Substitutions in a minibinder against archaeal Rpo5

An exposed β-strand offers backbone hydrogen bonds to any strand that lies beside it, but a binder must also suit the oily and charged side chains around it. That was the problem posed by this site on Rpo5, a subunit of archaeal DNA-directed RNA polymerase. All structures and binding changes here were computed, and none was checked by measurement.

Target sequence: MAAADTNSFNILKHNLVPEHHLLNEEEANEVLTKLGITRDQLPKIKTSDAVIQVLESIHGPVAEGSVIKIIRKSETAQEFTVYRLVTRG

Starting binder, with 91 residues: LRRYYGLLTIDGDRIKIEMYGMPDISNDELDFIEEVMLELFRELRKRKKRLLSMNEATIRMIVDGYRFVANLRRRSDGTFKVEIVELEDDQ

The binder's second strand paired with the target from A77 to T81, while its first helix lay against the target's F80 and R72. Each trial modified the baseline, the best design up to that point. Below, substituted residues belong to the binder, and the residues they touch belong to the target.

Trial 1 was L7->E + R14->D. L7, in the first strand, had rested on K34 and L35, while R14, in the second, grazed A77 and E79. Predicted affinity fell, and no reliable pose emerged. Acids may have been poorly suited to the oily L35 and the negative E79.

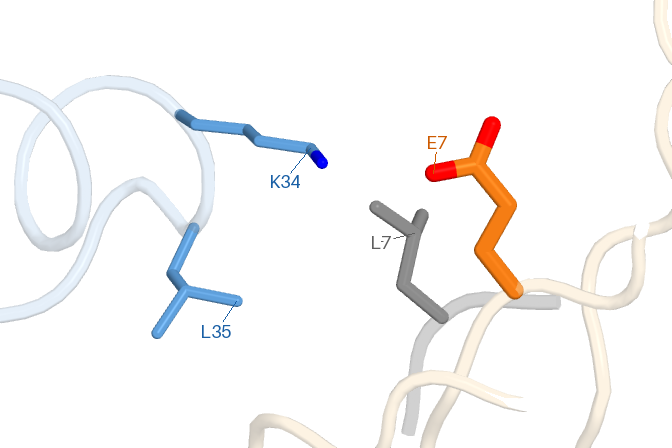
L7->E near target K34 and L35, with the old side chain gray, the new one orange and target residues blue. Each close-up shows one of several predicted models, with close polar atoms joined by dashes; the text follows the consensus of the predictions, so the two can differ.

Trial 2, L7->W + M22->K, replaced the same leucine and a loop methionine lying against P43. Predicted affinity was far lower. The binder could not be placed confidently, though tryptophan's bulk and lysine's charge were plausible culprits.

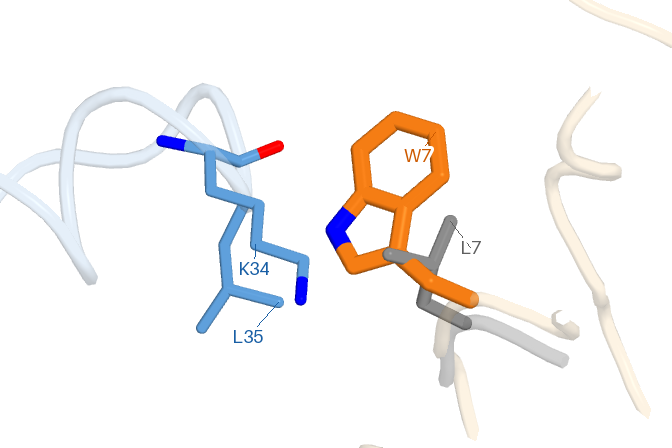
L7->W near target K34 and L35.

Trial 3 combined I17->L + I33->L + F41->Y. I17 had made backbone bonds to E79 and T81, and in the helix I33 touched F80 while F41 covered Q78 to F80. Predicted affinity was lower. Y41 hydrogen-bonded to the E79 backbone, but binder positions 15 and 17 lost their strand pairing. Leucine favors strands less than isoleucine does, which may have contributed.

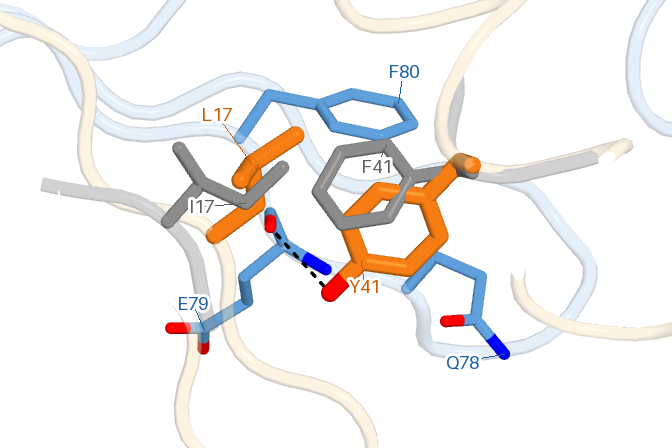
F41->Y and I17->L near target Q78, E79 and F80, with the old binder laid onto the new pose.

Trial 4 made I15->L + E34->A. I15 had paired with the backbone of A77 and E79, and the helix residue E34 formed a salt bridge with R72. Predicted affinity rose, making this the baseline. L15 kept the pairing, and A34 still packed on R72. The salt bridge was evidently dispensable, perhaps because burying charges costs them their water.

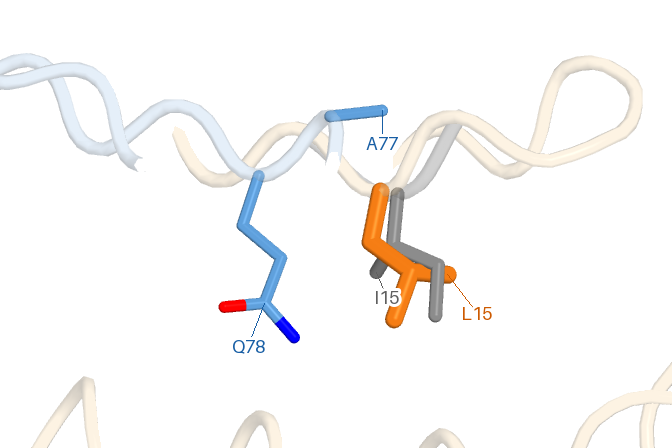
I15->L near target A77 and Q78.

Trial 5 was M22->A + I33->A + L38->Y. M22 now only brushed P43, I33 packed on F80, and the helix residue L38 had no steady partner. Predicted affinity was higher, and all three were carried forward. The new residues made only light contacts, Y38 with R72 and K73. However, binder E18 and M19 gained packing on T81 and V82, and binder N27 hydrogen-bonded to D49. Smaller side chains may have let the proteins settle closer.

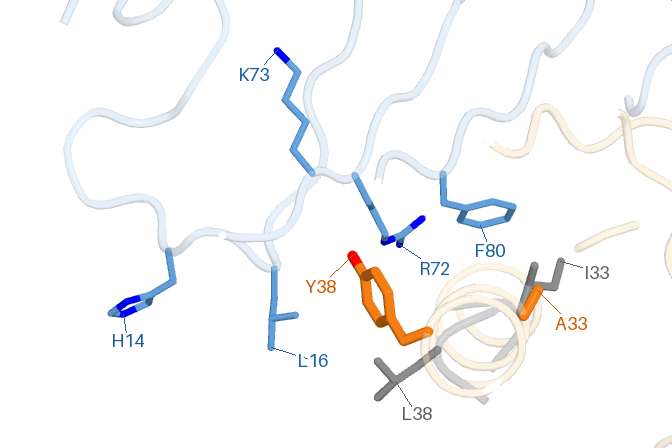
L38->Y and I33->A near target H14, L16, R72, K73 and F80.

In trial 6, L15->A + I17->R changed two strand-pairing residues, with L15 also resting on Q78. Predicted affinity fell sharply, leaving no dependable pose. Removing nonpolar bulk and adding a charge probably undermined the strand.

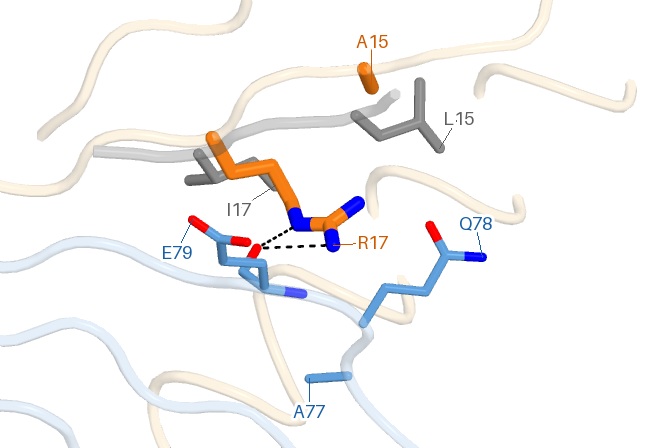
I17->R and L15->A near target A77, Q78 and E79.

Trial 7 introduced A22->M + P23->K + Y38->E. A22 had skimmed P43, its loop neighbor P23 bonded to the K44 backbone, and Y38 grazed R72 and K73. Predicted affinity was much lower. M22 packed on P43 and V82, but K23 held no steady contact, and E38 sat near E75, where like charges probably repelled.

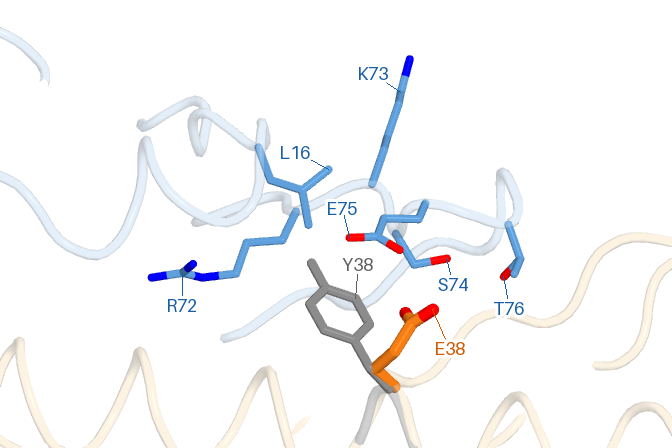
Y38->E near target R72, K73 and E75.

Trial 8, L15->V + A33->S, altered the leucine on Q78 and the alanine just reaching F80. Predicted affinity fell steeply. V15 kept the backbone bonds but lost the Q78 packing, suggesting that side-chain reach mattered. S33 put a polar hydroxyl near an aromatic ring, another possible cost.

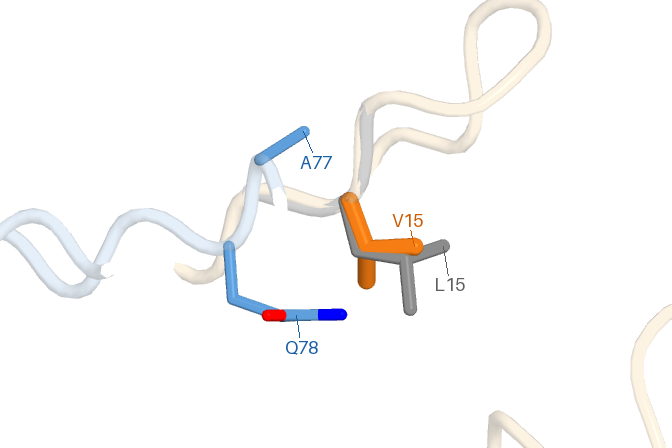
L15->V near target A77 and Q78.

Trial 9 applied P23->K + I25->F to the loop, where P23 bonded to K44 and I25 leaned on P43. Predicted affinity came out lower. F25 kept P43 and added a backbone hydrogen bond to R84, but K23 lost the K44 bond. Proline's rigidity may have helped shape this loop.

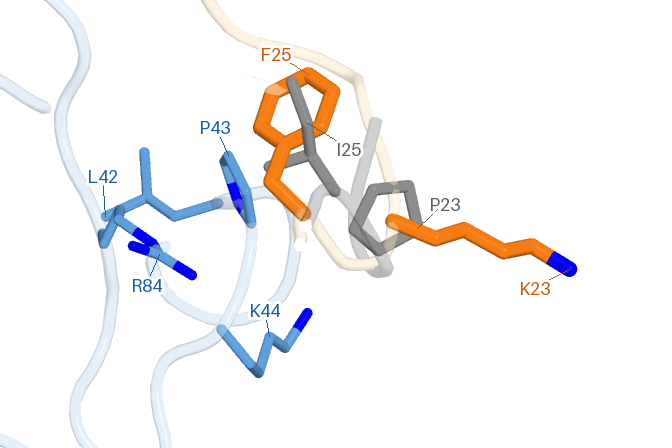
I25->F and P23->K near target L42, P43, K44 and R84.

Trial 10 was R14->Q + M19->R + Y20->R. R14 had brushed A77, M19 paired with T81 and packed on F80 and V82, and the loop residue Y20 covered L35 and I37. Predicted affinity fell a long way, and the pose became uncertain. Two arginines were probably a poor match for these hydrophobic patches.

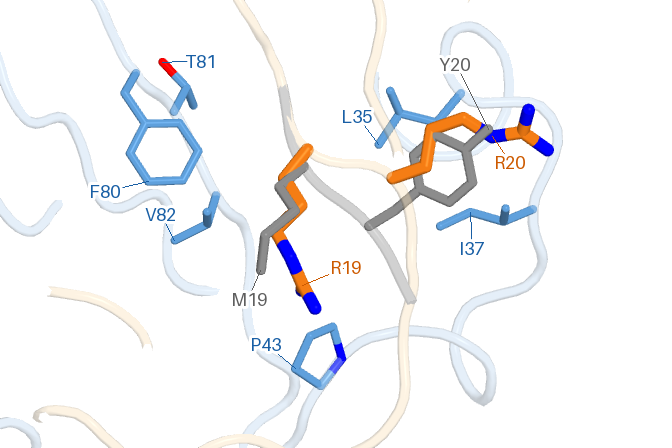
M19->R and Y20->R near target L35, I37, F80 and V82.

Trial 11 paired L7->F + K16->E. L7 had touched K34 and L35, while the strand residue K16 lay on E79, close to the positive K34. Predicted affinity was far lower. F7 retained only L35, and binder R75 lost its bond to the K34 backbone. E16 seemingly traded one repulsion for another, now with E79.

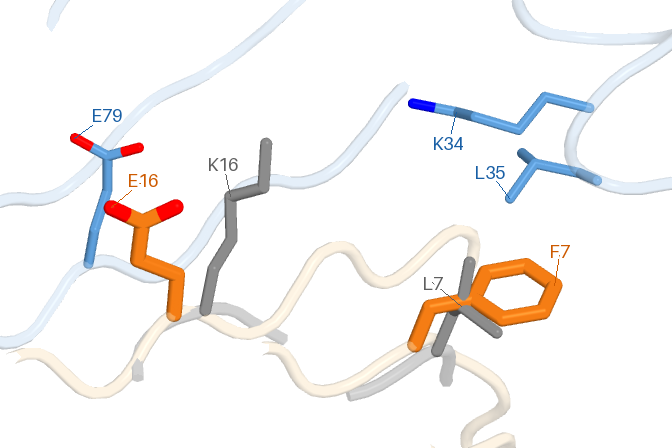
L7->F and K16->E near target K34, L35 and E79.

Trial 12, L7->Q + R14->L + A22->V, revisited that leucine and the light contacts with A77 and P43. Predicted affinity fell. L14 packed on E79 and V22 skimmed Q41 and P43, but Q7 lost K34. Leucine may have fitted position 7 better than polar or larger residues, although it was never changed alone.

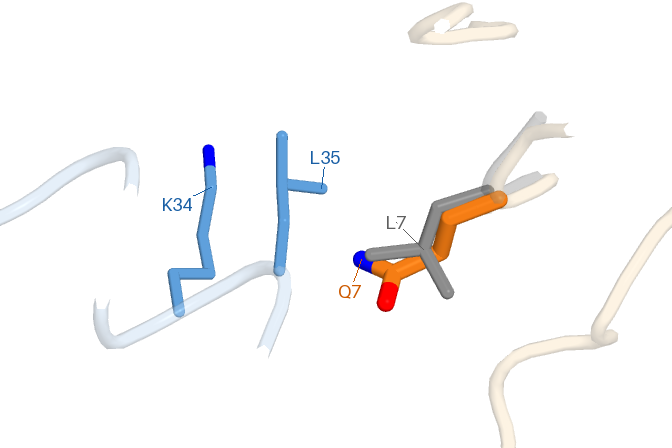
L7->Q near target K34 and L35.

Trial 13 made Y20->I + K81->R. Y20 had packed on L35 and I37, and K81, in the fifth strand, had no steady partner. Predicted affinity rose, and this became the baseline. I20 only grazed those residues, and R81 found no lasting contact. Binder R14 and P23 gained packing on A77 and Q41, while two hydrogen bonds disappeared, so the contacts did not clearly explain the gain.

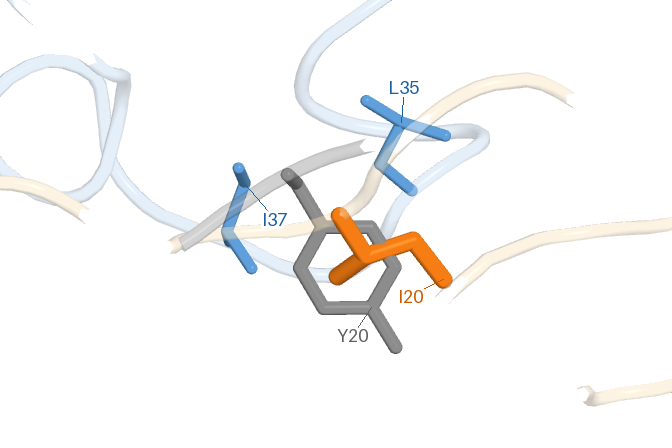
Y20->I near target L35 and I37.

Trial 14, N71->T + I84->V, changed residues in the fourth and fifth strands with no steady target contact. Predicted affinity was much lower. Neither replacement engaged the target, leaving the loss unexplained, though the binder's own fold may have suffered.

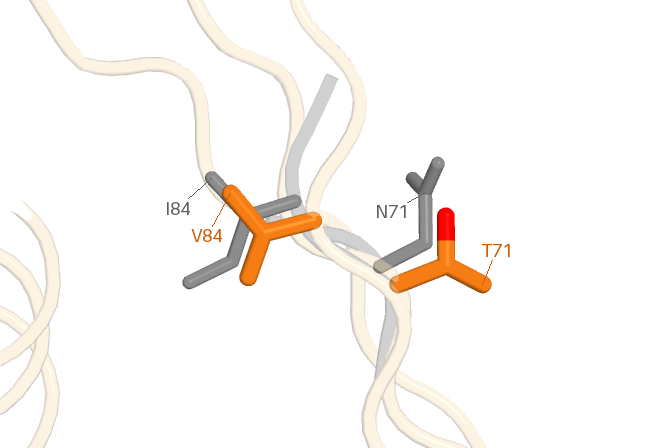
N71->T and I84->V, with no target residue close enough to draw.

Trial 15 was I20->Y + E56->R + I62->V. I20 had lightly touched L35 and I37, and the other two, in the third strand, lacked steady contacts. Predicted affinity fell. Y20 packed on both residues again, but binder R14 and P23 lost their packing on A77 and Q41, hinting at a shifted pose.

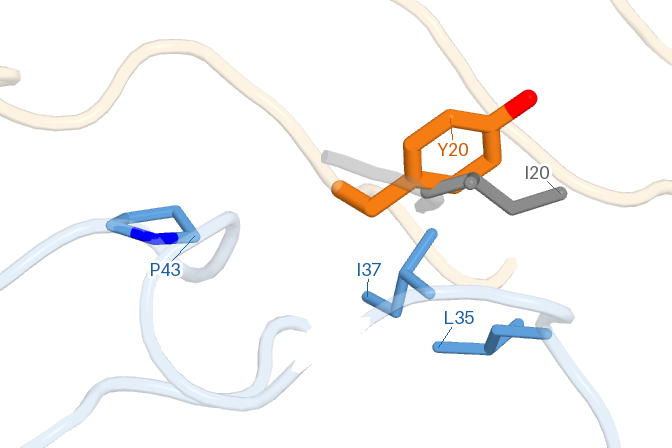
I20->Y near target L35, I37 and P43.

Trial 16, I20->Y + M54->R, joined the same reversal to a change at a loop residue without a target partner. Predicted affinity was lower. Y20 packed as before and several hydrogen bonds returned, but binder R14 left A77 and binder A34 left R72, possibly offsetting them.

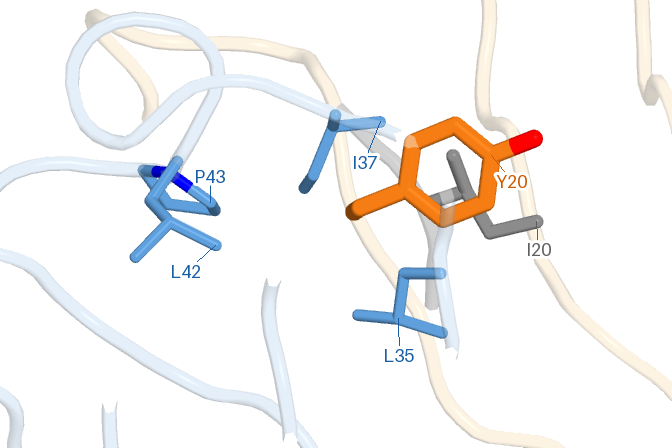
I20->Y near target L35, I37, L42 and P43.

Trial 17 used I20->Y + E43->Q + E83->L. Neither glutamate, in the first helix and fifth strand, had steadily touched the target. Predicted affinity fell markedly. Y20 regained its packing, but binder I17 lost F80 and P23 lost Q41, perhaps loosening the fit.

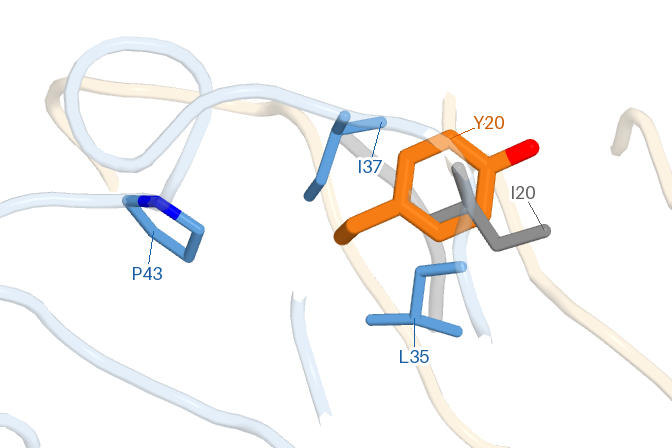
I20->Y near target L35, I37 and P43.

Trial 18 was I20->Y + N71->T + D89->P, with neither N71 nor the loop residue D89 previously engaging the target. Predicted affinity was far lower. Y20 again covered L35 and I37, and binder P23 lost Q41. Both designs carrying T71 fared poorly, as did all four restoring Y20, but accompanying substitutions prevented assigning blame.

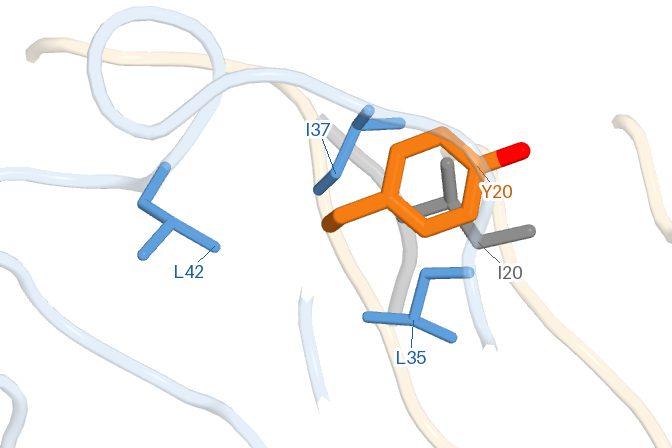
I20->Y near target L35, I37 and L42.

The best design came from trial 13 and carried I15->L + Y20->I + M22->A + I33->A + E34->A + L38->Y + K81->R. Its predicted affinity was far higher than the starting binder's, and its interface was modelled with confidence.

Final sequence: LRRYYGLLTIDGDRLKIEMIGAPDISNDELDFAAEVMYELFRELRKRKKRLLSMNEATIRMIVDGYRFVANLRRRSDGTFRVEIVELEDDQ

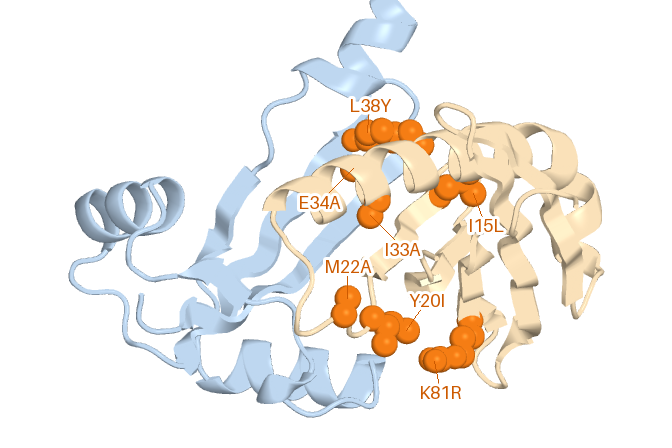
The final complex, with the target pale blue, the binder pale orange and side chains that differ from the start as orange spheres.

For this target, the predictions favored a strand pairing with A77, E79 and T81 through binder L15, I17 and M19. They favored nonpolar cover for the target's F80, supplied by binder I17, M19, A34, M37 and F41, with small alanines at 22, 33 and 34. Binder L7, P23, I25, L30 and Y38 extended the packing, and the best design had isoleucine at 20. Polar contacts framed this core, including salt bridges from binder R14, E18 and D31 to target E79, K34 and R72.

The predictions disfavored charges on the hydrophobic patches, acids near the target's E75 or E79, shorter side chains at binder position 15, and replacing binder L7 or P23. Even substitutions outside the interface could be costly. Because every trial changed several residues, these preferences remained inferences from combinations.